Student: The target is a Nudix hydrolase domain-containing protein: MRKSGEGRKMSVYSNGILLFRFRDERLEVMLVHPGGPIWAKKDYDVWSIPKGLPEKNESPLDTAKREFREETGFEIDGEFIDMGEIKQSGSKIVHVWALEKDLDVTDVVSNTFTLEWPKNSGKIRKYPEVDKAGWFDIELARKKIRKGQAGFIDRLVDILHYSQKGERSGKEKRYRQTTLF

The starting minibinder is: MEREVELKAWVRSFLRAEDGRLFLVRYAVTLEGVKDPTVKEPGSKAEYRLEAEIIERHPEDINKVLVRLRVFDSSGNLVVPEDKPITLVPVVKG

Modelled complex:
Amino acid sequence: MRKSGEGRKMSVYSNGILLFRFRDERLEVMLVHPGGPIWAKKDYDVWSIPKGLPEKNESPLDTAKREFREETGFEIDGEFIDMGEIKQSGSKIVHVWALEKDLDVTDVVSNTFTLEWPKNSGKIRKYPEVDKAGWFDIELARKKIRKGQAGFIDRLVDILHYSQKGERSGKEKRYRQTTLF
Amino acid sequence: MEREVELKAWVRSFLRAEDGRLFLVRYAVTLEGVKDPTVKEPGSKAEYRLEAEIIERHPEDINKVLVRLRVFDSSGNLVVPEDKPITLVPVVKG
Repeated sequence: MRKSGEGRKMSVYSNGILLFRFRDERLEVMLVHPGGPIWAKKDYDVWSIPKGLPEKNESPLDTAKREFREETGFEIDGEFIDMGEIKQSGSKIVHVWALEKDLDVTDVVSNTFTLEWPKNSGKIRKYPEVDKAGWFDIELARKKIRKGQAGFIDRLVDILHYSQKGERSGKEKRYRQTTLF
Repeated sequence: MEREVELKAWVRSFLRAEDGRLFLVRYAVTLEGVKDPTVKEPGSKAEYRLEAEIIERHPEDINKVLVRLRVFDSSGNLVVPEDKPITLVPVVKG
């Protein structure tokens, strides 16, 4: 039986969707930038996969789709690749699915939140949860995304068996493997 | 209400021919086989055909298969042979 919880942390499960596409044969992912004044001038280690917490009786994937719509304005469907979970920080666990889908990031419309800003001013203001979205190739995406989520970029590359044009994929590697095991 | 889960992989990678030509390949893999194989040589108008098939399934890990890839030119010549290990992951239609 759970007691009221001073001094004990519970795991928090967030659910998100990582869109990907190919442009000029390069893999790109869509990330979103947090709205509000605290992060407004930060560009590295702050972008995120659209994600959020479940509502009552909501499956993890349905949570991810609803949060994506709320934060971007887009409805999405298709074949979702289950990318599993990563422990982002503390007690926070993030579960992400990937979906191949192109969209125009200039059309993103986000829900809002309220925040007292400036701090201790008594002024309550509304800000979008997401103030912009962007498509980034894999190298740039790793730099933009919050460090706790960067593992999903690597998982996507592995799942897609992706190699960038011009990377070593050596002839020896191609011809040495005649059995998997 | 319930969503079906399928083990699948989406492969998007490059294969290199012995003469140095580079091919972008796309295919999906399930336990039943390979689906929708496509291939192109970036920057070229030449047409190619990709054949892809599972030639081995891992005896202990259902998620792992070996896929044989063969790229043919428009005259039917084999220009790339390659065997590639593929790990399948859960996929949900939603």

Where do they meet?

Tutor: Binder residues 90 to 94 pair with the target's strand from G78 to D82. Other contacts reach the target's F22, E25 and E100, the stretch around H161, and the tail. All structures and effects on binding here are computed, not measured. Each step mutates the best design so far, the template.

Student: The binder's W10 lies against the target's E79 and I81. What does W10->N do?

Tutor: The design is far less likely to bind, by the model, and has no reliable pose. Asparagine is probably too small to cover that surface.

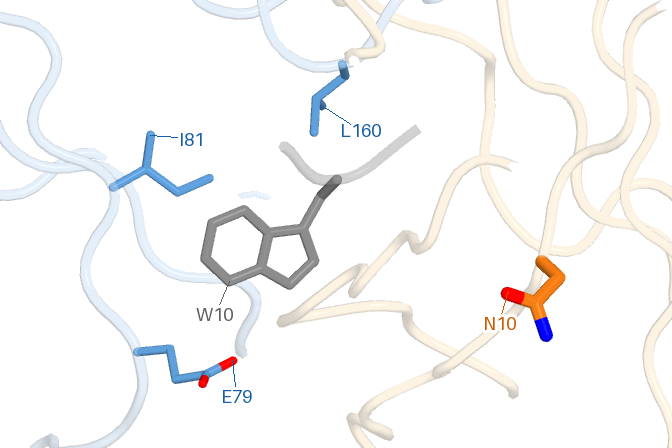
W10->N is overlaid on the template's pose, with the old side chain gray, the new one orange, and target residues E79, I81 and L160 blue. Here and below, any dashes link polar atoms that lie close in one sampled model; the text follows the consensus of the predictions, so the two can differ.

Student: And K8->N? That lysine forms a salt bridge with the target's E79.

Tutor: The modelled interaction gets much weaker. No convincing complex emerges, plausibly because a short, neutral amide cannot replace the charge pair.

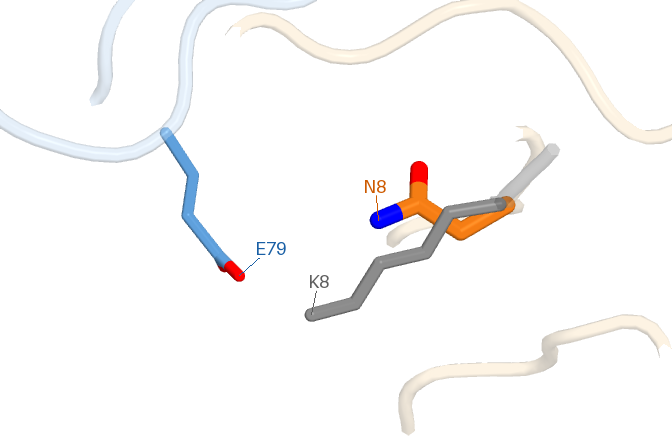
K8->N is overlaid on the template's pose beside target E79.

Student: P90 shares a backbone hydrogen bond with the target's D82. What about P90->V?

Tutor: Binding becomes far less likely, by the model, and the placement is uncertain. Proline's ring may hold the backbone in shape for pairing.

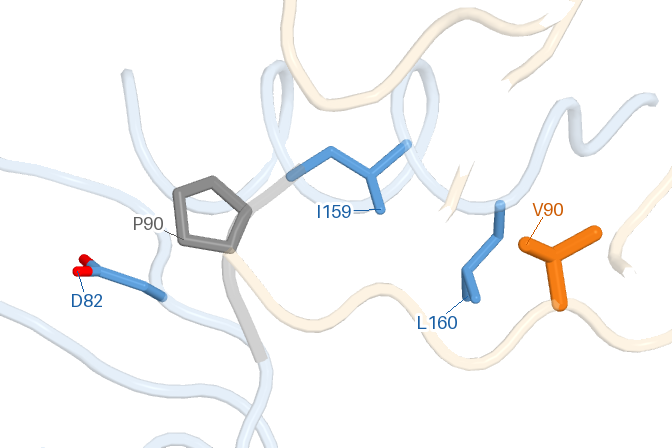
P90->V is laid onto the template's pose near target D82, I159 and L160.

Student: P42->D changes a loop residue with no steady target contact. Does it matter?

Tutor: Yes, the modelled interaction weakens sharply, leaving no dependable pose. The contacts do not explain why.

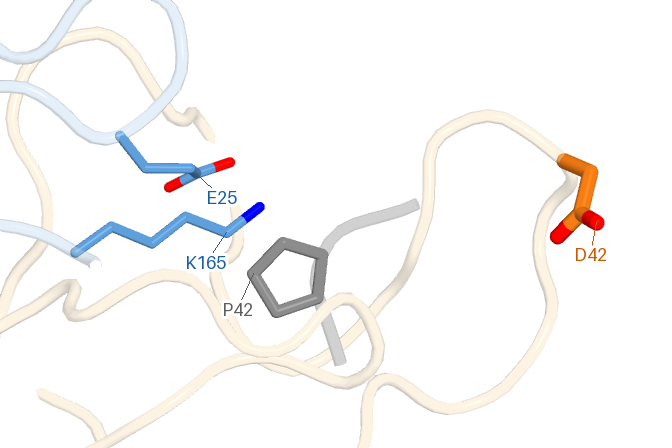
P42->D is overlaid on the template's pose near target E25 and K165.

Student: How about I86->L, where isoleucine rests on the target's H161?

Tutor: Predicted binding is about the same, so I86 stays. Leucine also meets H161, and seems an equivalent hydrophobic partner.

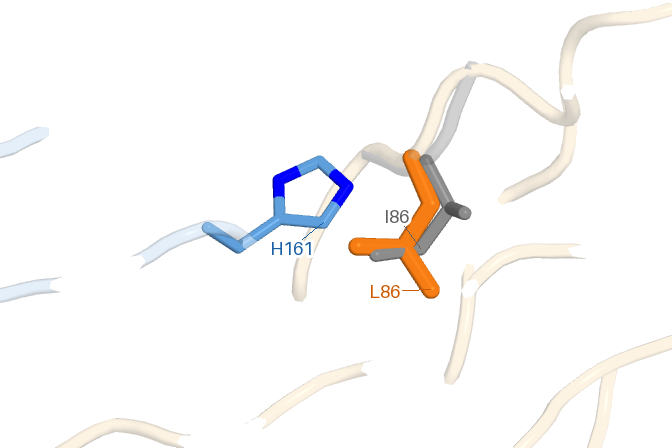
I86->L is shown beside target H161.

Student: Back to W10, on the target's E79 and I81. What follows from W10->I?

Tutor: A much weaker modelled interaction, with no trustworthy pose. Hydrophobicity alone appears insufficient; a broad, flat ring may matter.

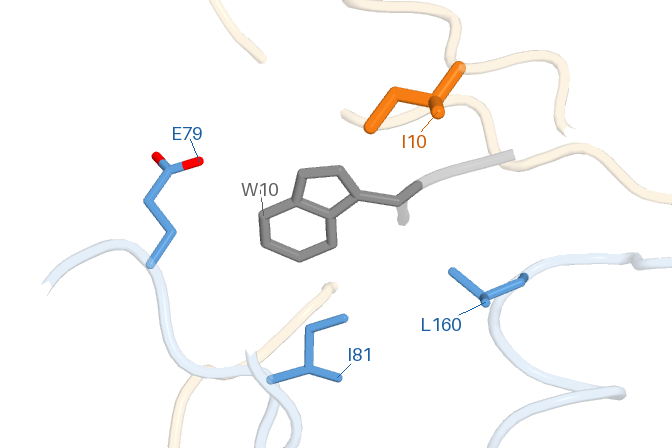
W10->I is laid onto the template's pose near target E79, I81 and L160.

Student: And W10->Y, against those same two residues?

Tutor: This design is far more likely to bind, by the model, and becomes the template. Tyrosine keeps the contact with I81 and hydrogen-bonds to E79, so an aromatic ring with a hydroxyl probably suits this mixed surface. The binder's V91 also reaches I81, and its E6 no longer sits near the like-charged E79.

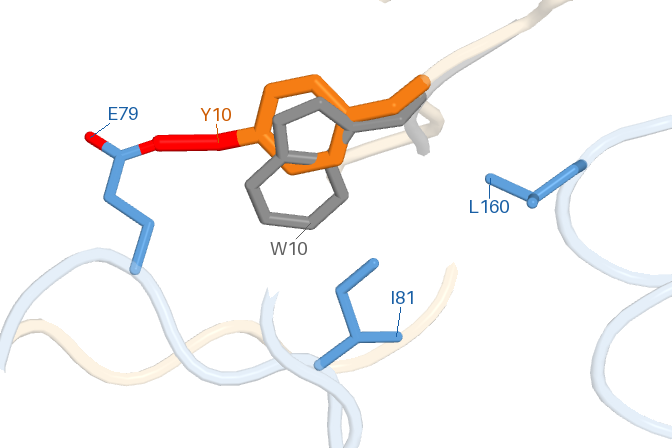
W10->Y is shown with target E79, I81 and L160.

Student: R12 touches the target's F22, forms a salt bridge with E100 and bonds backbone to backbone with L160. What does R12->A do?

Tutor: The modelled interaction gets stronger, and the mutation is kept. Alanine gives up the salt bridge but retains the other contacts. The binder's Y10, F14 and R26 gain packing against the target's E79, Y162 and F22, respectively. Removing bulk may let these neighbours settle closer.

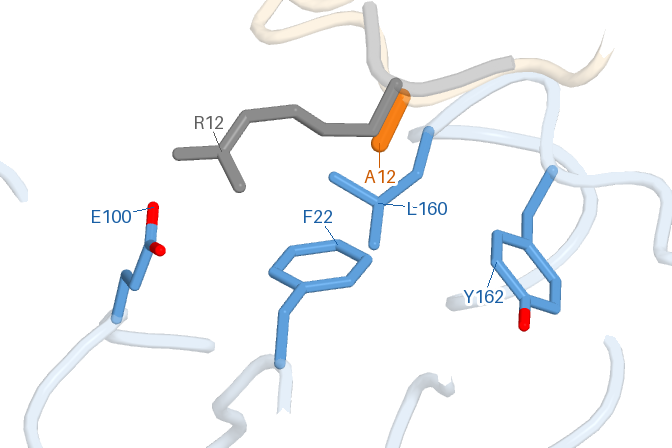
R12->A appears among target F22, E100, L160 and Y162.

Student: L24 leans on the target's E25. How does L24->F fare?

Tutor: Binding is more likely, by the model, so F24 joins Y10 and A12 in the template. The ring touches both E25 and the target's F22, and that added aromatic packing probably helps.

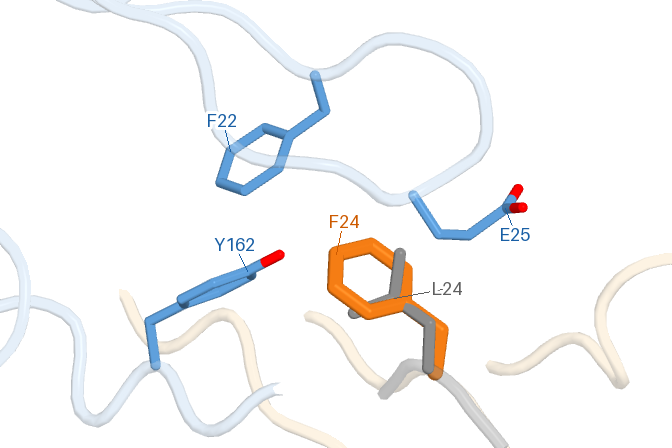
L24->F is shown with target F22, E25 and Y162.

Student: Y10 covers the target's E79 and I81 and hydrogen-bonds to E79. What about Y10->K?

Tutor: The modelled interaction gets far weaker, with no clear placement, so Y10 stays. Lysine could in principle pair with E79, but charge apparently cannot substitute for a ring.

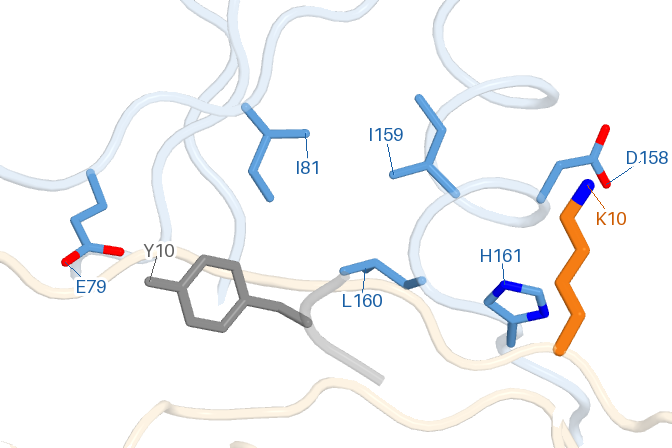
Y10->K is overlaid on the template's pose near target E79, I81 and D158 to H161.

Student: In this template, P42 touches the target's E25. What happens with P42->E?

Tutor: The design is about as likely to bind, by the model, and proline remains. Glutamate forms a salt bridge with the target's K165, perhaps offsetting the lost contact. Its longer reach might explain the contrast with aspartate, but the template also differs.

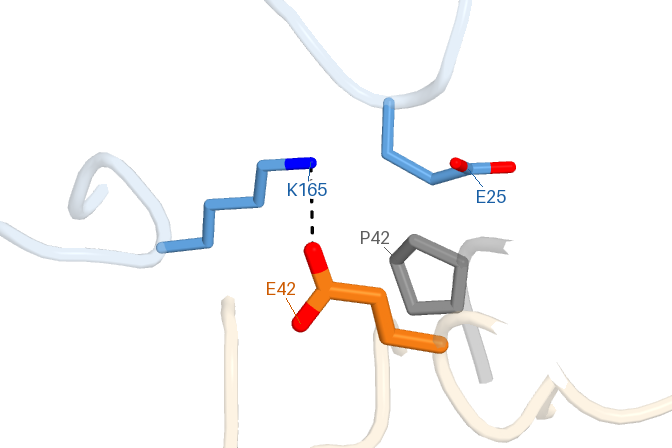
P42->E appears with target E25 and K165.

Student: And L22->S, where leucine sits against the target's G166?

Tutor: By the model, binding is much less likely, and no pose is reliable. Small, polar serine may lose packing against the target's loop or within the binder itself.

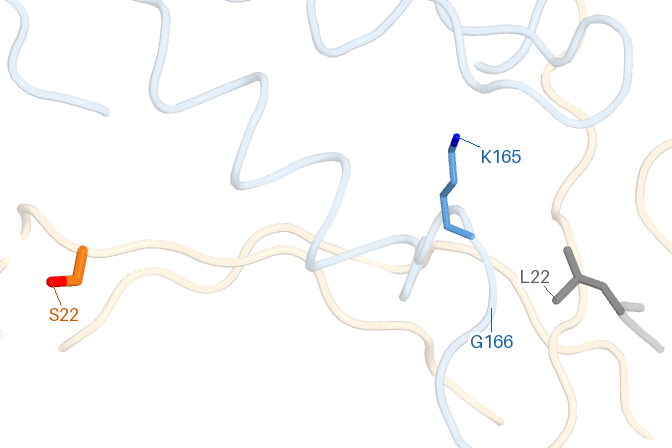
L22->S is laid onto the template's pose beside target K165 and G166.

Student: R16 touches the target's R168, although both are positive. What does R16->K change?

Tutor: The modelled interaction holds level, and R16 stays. Lysine makes no lasting contact, so lost packing and relieved repulsion may cancel.

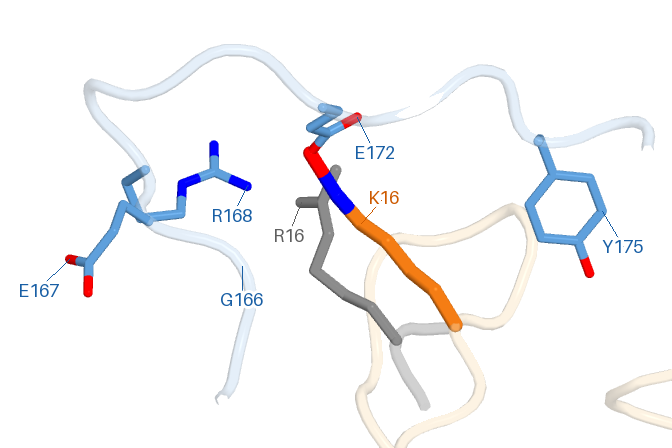
R16->K is shown near target G166 to R168, E172 and Y175.

Student: S13 hydrogen-bonds to the backbone of the target's H161. How about S13->D?

Tutor: Predicted binding hardly moves, so the template stands. Aspartate rests on H161 and bonds to the backbone and side chain of the target's S163. The cost of shedding water from its charge may offset those bonds.

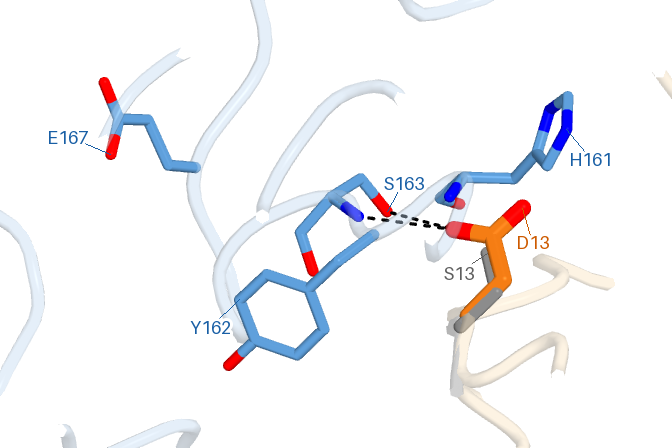
S13->D appears with target H161, Y162, S163 and E167.

Student: What about G94->S, where glycine pairs with the backbone of the target's G78?

Tutor: Binding is about equally likely, by the model, and G94 is retained. Serine keeps the pairing, hydrogen-bonds to the target's K65 and touches F80, while the binder's R3 leaves the target's L61. It looks like an even trade.

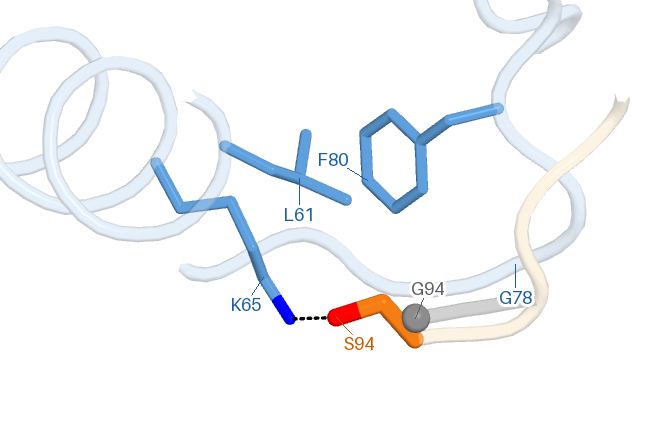
G94->S is shown with target L61, K65, G78 and F80.

Student: R3 touches the target's L61 and forms a salt bridge with D62, close to the positive K65. What does R3->G do?

Tutor: The modelled interaction is essentially unchanged, so the mutation is not kept. Glycine loses those contacts, but the binder's E2 forms a salt bridge with K65, which may compensate.

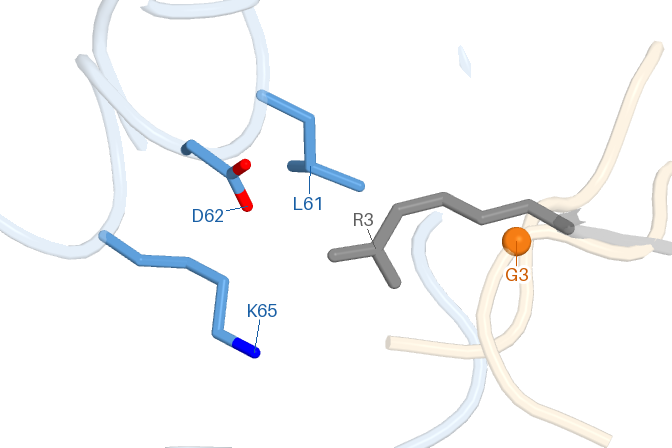
R3->G appears beside target L61, D62 and K65.

Student: Which design comes out best?

Tutor: The one carrying W10->Y, R12->A and L24->F: MEREVELKAYVASFLRAEDGRLFFVRYAVTLEGVKDPTVKEPGSKAEYRLEAEIIERHPEDINKVLVRLRVFDSSGNLVVPEDKPITLVPVVKG

By the model, it is far more likely to bind than the start, and its interface is confidently predicted.

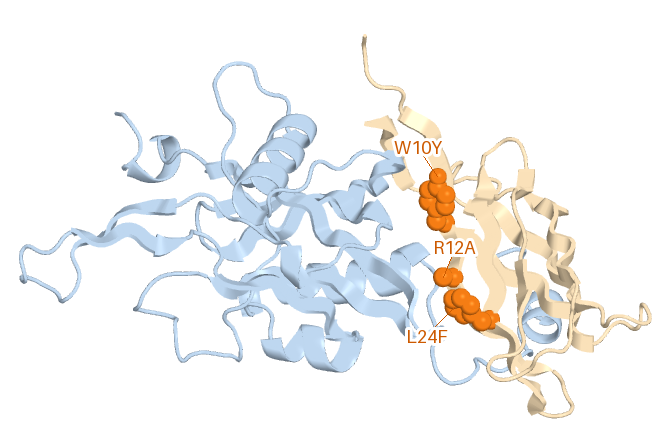
The final complex has the target pale blue, the binder pale orange, and the side chains that differ from the start as orange spheres.

Student: So what does this target want from a binder?

Tutor: The predictions favor backbone pairing along the target's G78 to D82, with proline at binder position 90. Alongside, they favor a positive K8 facing the target's E79, and an aromatic at 10, preferably tyrosine, over E79 and I81. Around the target's F22, they prefer a small residue at binder position 12 and an aromatic at 24, while the binder's L22 supplies packing against the target's G166.

They argue against asparagine, isoleucine or lysine at binder position 10, and against asparagine at 8, serine at 22, aspartate at 42 or valine at 90. Positions 3, 13, 16, 86 and 94 tolerate the mutations tried, and an extra hydrogen bond or salt bridge does not by itself improve predicted binding.